Minibinder design against a Streptomyces oxidoreductase

Target, a partial Streptomyces oxidoreductase, possibly a single domain: MTAGSSGRAPVRMGVLGCADIARRRMLPAFAASPHTELRALASRDAARARGTARLFGCRPVHGYRALLERADVDAVYVPLPAALHATWVEAALRAGKHVLAEKPLTTSTRHTARLFRLARQRGLALVENVMFVHHPQHAVVQKLVAEGRIGELRSLRAEFTIPRRPDHDIRHQAGLDGGALWDTGVYPVRAALHLLGPQLEAVGTVLTHDPALGVDTHGAALLRTPSGVTAHLSFGLDHGYRSVYELCGSAGRITVDRAFTPAADHPPLVRIETGTERTDLRLDPYDQVAGSVSAFAAAVAAGGAPSRPSLLQAGLLAALRAAAAPPPPRAPRTPAHPPSPLGRSRP

Starting binder: MRKLSREEIFKIFERFAREHLGKIKNSYELVKEVAKFLKENIEMSPKALEKFYDLKNELLEEVEEGEYQYMTLEDFLDFLFDEFADVFEEYQ

Folding the sequences together gives this model.
């Protein structure tokens, strides 16, 4: 009998790329988890593969396809730029590998839907790495709202912003599907889905573009539930750091700071304000990076993971981006945007 | 029976879009009408037919659960093309 009678052998992880988040956060977490082990790490640059693999004591691999062909890898972590996810996540699934992919999974709702269907058809786990959903503080908030602690829910305000990155950062590259909406907007959008439910109307979006970079650097969005609860979202790549949401109800409000990217040793604070009273609920620290690794290993053992939150997120992000599109130029007699999806490209 | 290429299947979907898409009101109806059109226009082997109906039924359940609620009908039609074409390529 193995340790933990309900447990399984560690998931043998391969890594497709040497991104900064991989080196700083995820690789250490895979190495430390009893549920995973690092087996191999791939790069398109053989020297980078060797250097990074040496740091973590795993097999270096030159090229992503070579890693996907390995029989000693059960699952892969994909920290590539979003533009590359559809190709390499599909290749991994077709090679029989479970996949943990960085957010956003893709920037195309169609591609995201196909990837999840492919994973389900093959009995494989596909998980988008939106780590904050694993943090217990959000379940505490959901319970407080459900119990009526702030009366009837009226609004959500959610904000995720980060300081400006160097100009060459992948977040600034349109060709890699950069931009604030995809990179930072995913967090407030997922919070709205997670806290308010799946029925969200995109009422309005503003995106501000940097012409030199060719991507949006910040924006805001307004969403609404069928019952009239509003969500006020803001996000950006050139701001003071913010990671916060606030739920306002008829009888009070709940605020969570450090909502999306808290450090593992950060003690959470759920602040409740009703009338003139303030109650601060202090929770135990939680390592959500380790939590995401454990959740992925559990999904691997189950042969699947729920796709709906990620699919709704992808669709809602696309709808918000479409709502921000500038008006067409002074029109010819036909629309500036062809109406048929099948008329856009032909095989 | 002759196996259609992916390009030939794509042209069937183009004709569907021209003739029917403007009358379709929601994703559930789109799955049903696409499936009807494909059955009428593509001869299927017994295996392909089995997988075709499996896919149709799975898609209808997923639509009812709201999985595709944010997709435009145009994007959803592109998605249906890819899914059905894969069935015909693999099982026909």

All structures and outcomes here are computed predictions, not laboratory measurements.

Candidate 1. The binder mutations N26D, Q69R and D78E increase binding to the target, according to the structural model. In helix 4, D78 hydrogen-bonds to the backbone of target L342, whereas the longer E78 forms a salt bridge with target R110. Loop residue R69 rests against target Q199 but gives up the hydrogen bonds of Q69, and D26 makes no lasting contact. Binder E65 also gains a salt bridge with target R308. The new charge pairs may explain the gain, and all three mutations are carried forward.

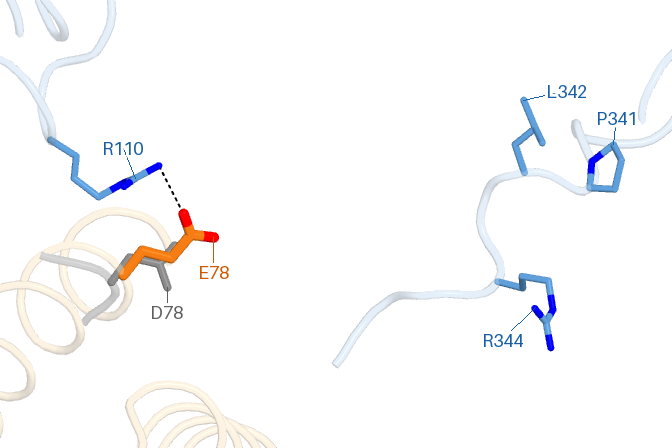
D78E beside target R110, P341, L342 and R344, with the old side chain gray, the new one orange and target residues blue. Only one of the repeated predictions is pictured each time, with dashes for its possible hydrogen bonds; some don't hold up in repeat predictions, and the text doesn't count them.

Candidate 2. With the best design so far as the baseline, E14I, E65Q and F79E sharply lower predicted affinity. The binder can no longer be placed reliably. F79, in helix 4, lies against target R110, A113, R114 and R117, and glutamate probably cannot replace its ring, however suitable the charge looks. Q65 also removes the charge paired with target R308, while E14 has no stable contact to lose.

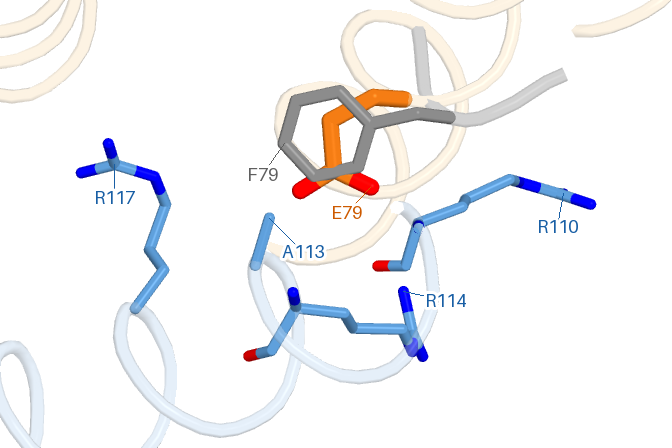
F79E with target R110, A113, R114 and R117.

Candidate 3. The predicted effect of Y70G, E78W and F79W on binding is strongly negative, and no dependable pose emerges. Loop residue Y70 hydrogen-bonds to the backbone of target P198 and L200 and nestles against L312, G315 and L316. Glycine removes that entire side chain. The tryptophans remove the acid facing target R110 and may crowd helix 4, but the three effects cannot be separated.

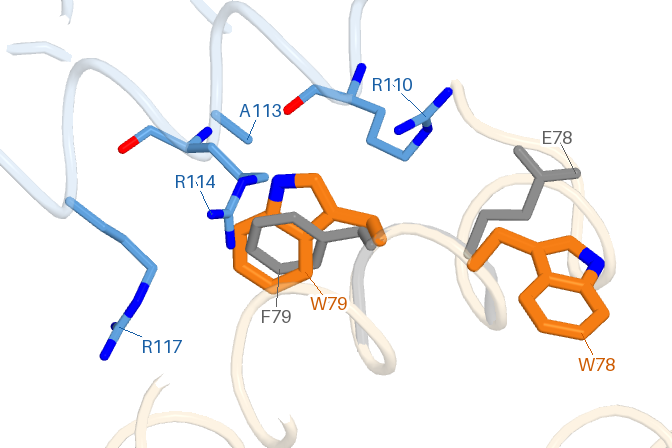
F79W and E78W, overlaid on the earlier pose, with target R110, A113, R114 and R117.

Candidate 4. In the model, E62P, E67M and F79K greatly decrease binding, leaving the pose uncertain. Proline removes the salt bridges from E62 to target R117 and R120 and may distort helix 3. K79 puts a positive charge where a ring meets target arginines. E67 only grazes the target, so its replacement seems a less likely cause.

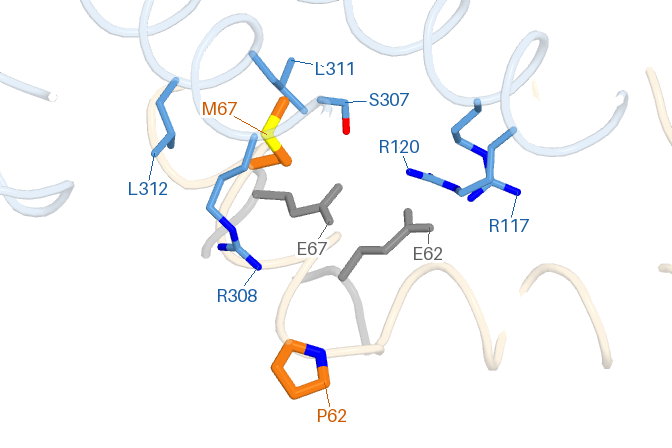
E67M and E62P, overlaid on the earlier pose, near target R117, R120, R308 and L311.

Candidate 5. Against the best design so far, E78A and D86L lower predicted affinity. A78 still touches target R110 but cannot pair with its charge, and L86 loses the salt bridge from D86 to target R114. The bridge between binder E65 and target R308 goes too. Helix 4 appears to benefit from acids along this positively charged surface.

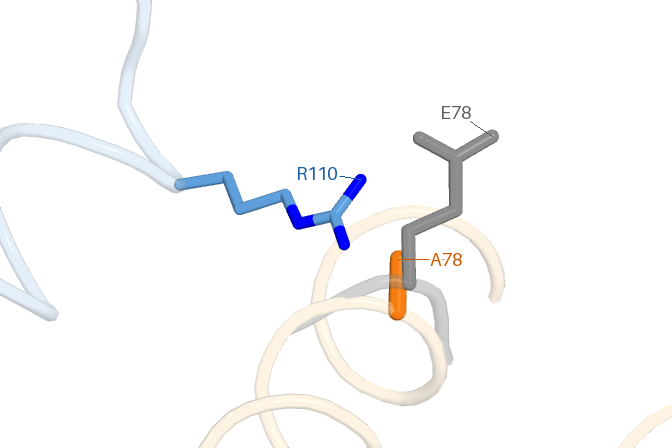
E78A next to target R110.

Candidate 6. The computed effect of E65N, M71F and F79Y on binding is positive. Y79 keeps the ring against target R110, A113 and R114 and adds a hydrogen bond to R117. Target R117 also gains a hydrogen bond from binder Y68 and contact with binder L55. F71 covers target T109 and R110 as M71 does, and N65 keeps a backbone hydrogen bond to target R308 without the salt bridge. The closer fit around R117 plausibly helps, and all three mutations are retained.

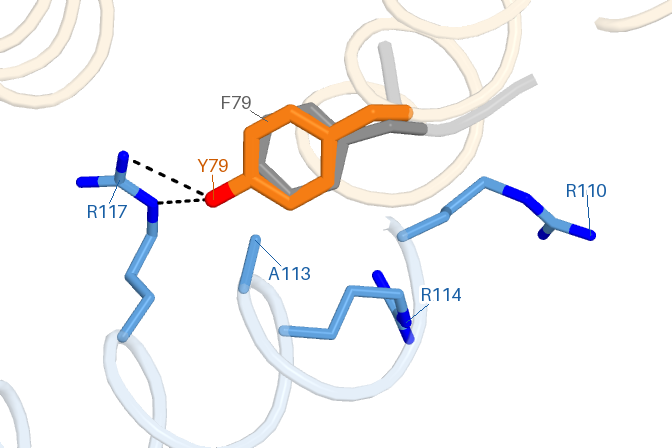
F79Y among target R110, A113, R114 and R117.

Candidate 7. According to the model, L21Y, R69K and D82L leave binding essentially unaffected. L82 loses the salt bridge to target R110 but lies against R110 and R114, keeping the backbone hydrogen bond to R114. Nonpolar contact may be making up for the charge. K69 meets target Q199 as R69 does, Y21 has no persistent contact, and binder Y70 loses its hydrogen bond to target P198. The mutations are not adopted.

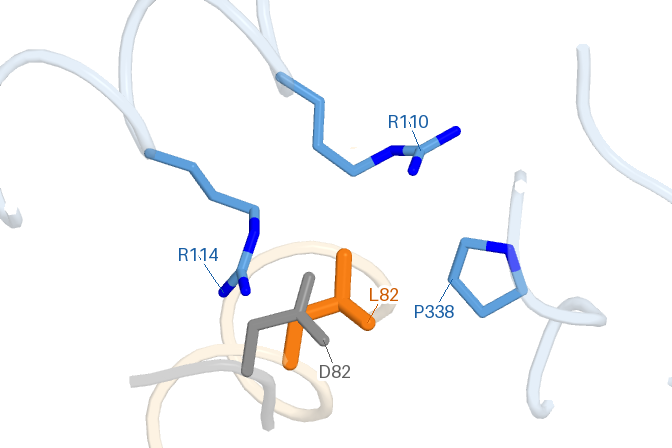
D82L with target R110, R114 and P338.

Candidate 8. Relative to the best design so far, E62D and E74D lower expected affinity. D62 still forms salt bridges with target R117 and R120, and D74 loses only a faint contact with target L342. The contacts do not explain the decline, though aspartate is generally less favorable in helices than glutamate.

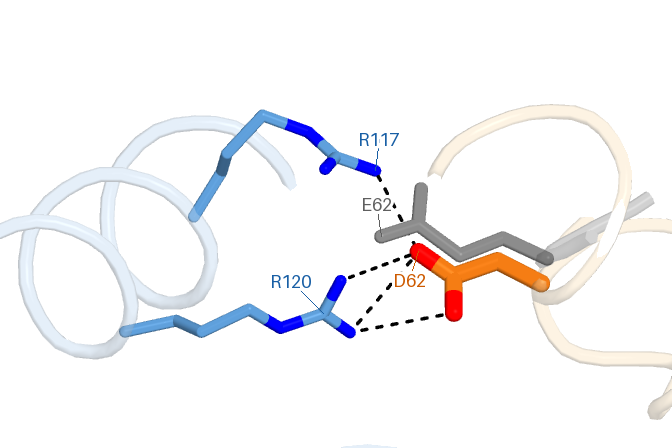
E62D facing target R117 and R120.

Candidate 9. The modelled effect of D75T and Y79F on binding is negative. Position 75 only brushes target R110 with either side chain. F79 touches target R117 but has no hydroxyl to bond with it, and binder L55 and Y68 lose their hold on that arginine. A new salt bridge from binder E67 to target R120 evidently does not compensate. This mirrors candidate 6 and suggests that the hydroxyl matters, although D75T may contribute.

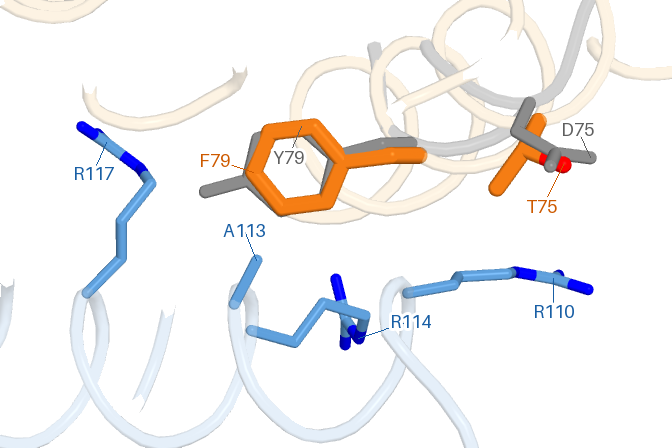
Y79F and D75T with target R110, A113, R114 and R117.

Candidate 10. In the prediction, E62K, E74G and D82E greatly decrease binding, and no reliable pose is found. K62 reverses the charge facing target R117 and R120, probably turning attraction into repulsion. Glycine at 74 may loosen helix 4, and E82 lengthens the acid that meets target R110 and R114.

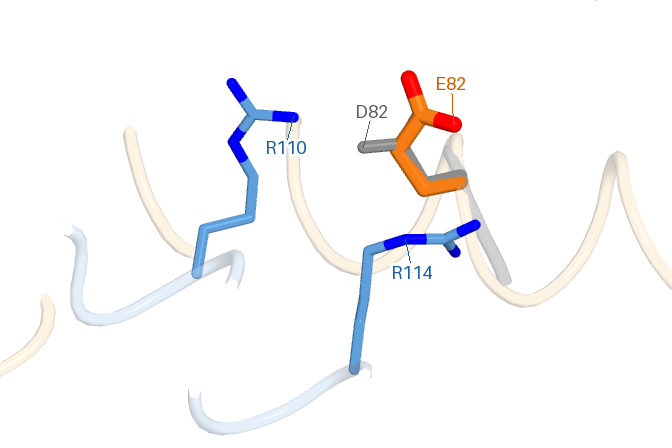
D82E, overlaid on the earlier pose, with target R110 and R114.

Candidate 11. Compared with the best design so far, E58M and E67N steeply lower predicted affinity. In helix 3, M58 trades a salt bridge with target R117 for packing against R120. In the loop, N67 gains a hydrogen bond to target R308 and contact with L311, which binder Y68 no longer touches. The missing acid at 58 is a plausible cause.

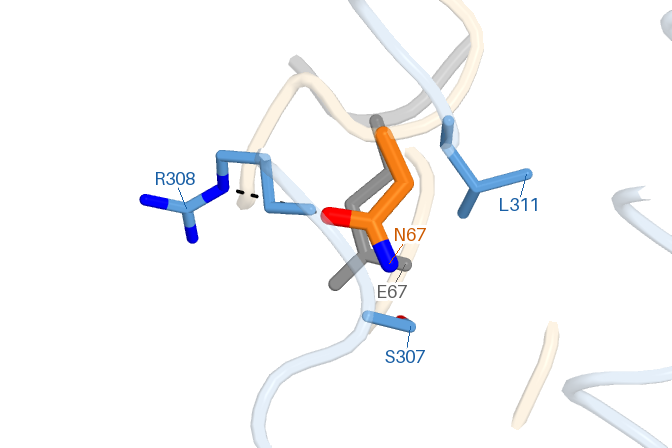
E67N near target S307, R308 and L311.

Candidate 12. The predicted effect of F10R and E67L on binding is positive. E67 leans on target R308 without forming a salt bridge, whereas L67 lies against both R308 and the nonpolar L311. Position 10, in helix 1, has no regular contact before or after. The added hydrophobic contact is the likelier explanation, and the gain comes even though binder E78 loses its bridge to target R110. Both mutations are carried forward.

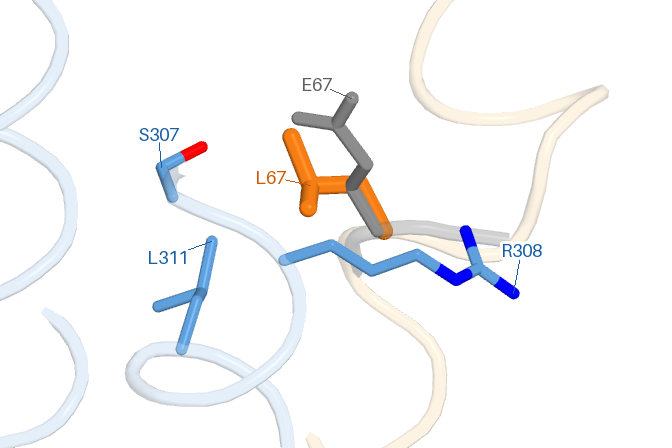
E67L near target S307, R308 and L311.

Candidate 13. According to the model, L55V, E58P and E62Q greatly decrease binding. V55 and P58 lose contact with the target, and Q62 only skims target R120, so helix 3 gives up its salt bridges to R117 and R120. Binder Y68 and Y79 also stop hydrogen-bonding to R117. The acids may hold that arginine in place for the tyrosines, and proline may further disturb the helix.

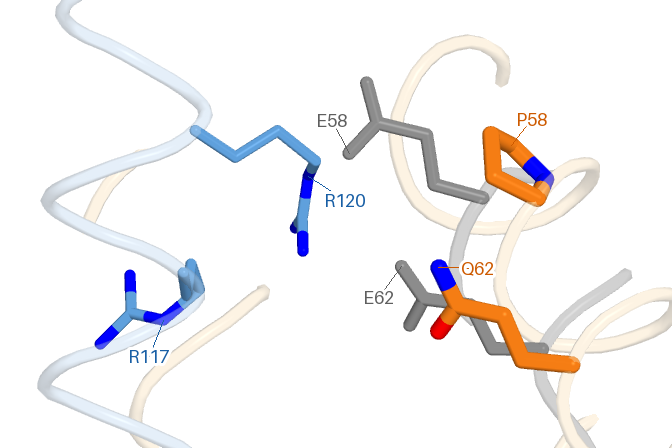
E62Q and E58P with target R117 and R120.

Candidate 14. Against the best design so far, R6Q and E62Q sharply lower computed affinity. Q6 removes a positive charge near target R114, which should be harmless or helpful. Q62 again fails to pair with target R117 and R120, and the hydrogen bonds from binder Y68 and Y79 again disappear. Glutamine is about the size of glutamate, so the repeated pattern points to the charge at 62.

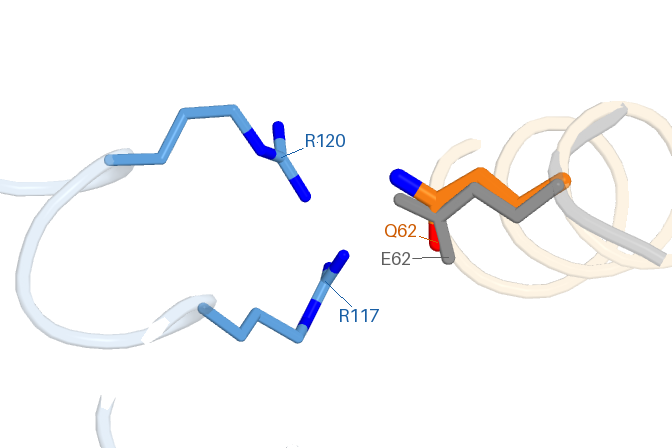
E62Q facing target R117 and R120.

Candidate 15. The modelled effect of L59F, L67V and E83A on binding is strongly negative. F59 presses more closely on target R117, and V67 keeps contact with target R308 and L311. A83, however, loses the salt bridges from helix 4 to target R114 and R117, which may be the main cost. Binder F71 and Y79 also slip off target R110.

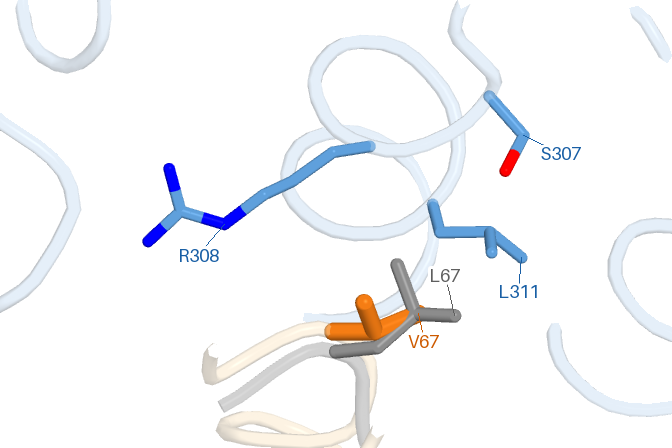
L67V near target S307, R308 and L311.

Candidate 16. In the model, Y79D and D82E greatly decrease binding, with no trustworthy pose. D79 removes the ring lying across target R110, A113 and R114. As in candidates 2 and 4, a charged side chain seems a poor substitute here. E82 also appears in candidate 10, so it cannot be cleared of a part in the loss.

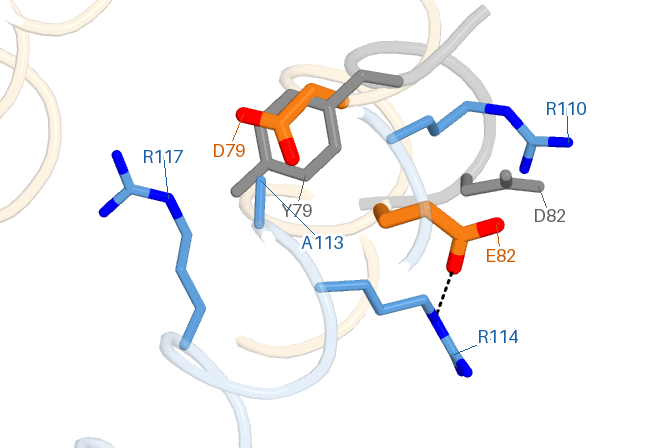
Y79D and D82E with target R110, A113, R114 and R117.

Candidate 17. With the best design so far as the baseline, G66D, L67F and E83G steeply lower predicted affinity. Loop residue D66 makes only glancing contacts, and F67 shifts from target R308 toward A113 while keeping L311. G83 loses the salt bridges to target R114 and R117, and binder L55, E58 and E62 also release R117. As in candidate 15, losing E83 is a likely contributor, though the altered loop may share the cost.

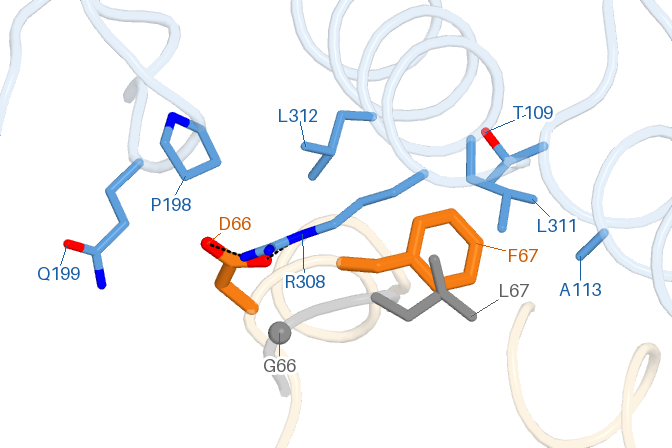
L67F and G66D near target A113, P198, Q199, R308 and L311.

Candidate 12 is the best design overall. It carries F10R, N26D, E65N, E67L, Q69R, M71F, D78E and F79Y, and is predicted to bind far better than the starting binder, with a confidently modelled interface.

Final binder: MRKLSREEIRKIFERFAREHLGKIKDSYELVKEVAKFLKENIEMSPKALEKFYDLKNELLEEVENGLYRYFTLEDFLEYLFDEFADVFEEYQ

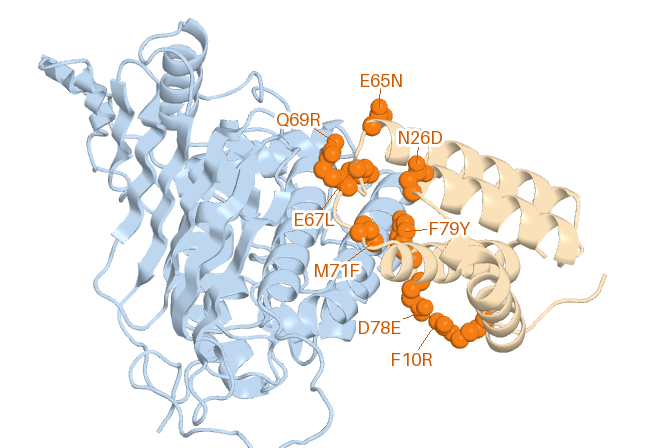
The final complex, with the target pale blue, the binder pale orange and side chains that differ from the start as orange spheres.

The predictions favor a binder that meets the target's arginine-rich helix, R110, R114, R117 and R120, with well-placed acids. Binder E58 and E62 pair with R117 and R120, E83 with R114 and R117, and D86 with R114. The evidence for needing a negative charge is clearest at 62, while 82 appears to tolerate leucine. Among these acids, binder position 79 favors a ring, preferably tyrosine, which hydrogen-bonds to target R117 alongside binder Y68.

In the binder's loop, the favored residues are nonpolar or aromatic: L67 against target R308 and L311, Y70 between the P198 to L200 backbone and L312, G315 and L316, and F71 over T109 and R110. The predictions argue against a charge at 79, neutralizing or reversing the acids at 58, 62 and 83, removing the Y70 side chain, and placing proline or glycine in the contacting helices. Every candidate combines mutations, so these preferences for individual positions remain inferences.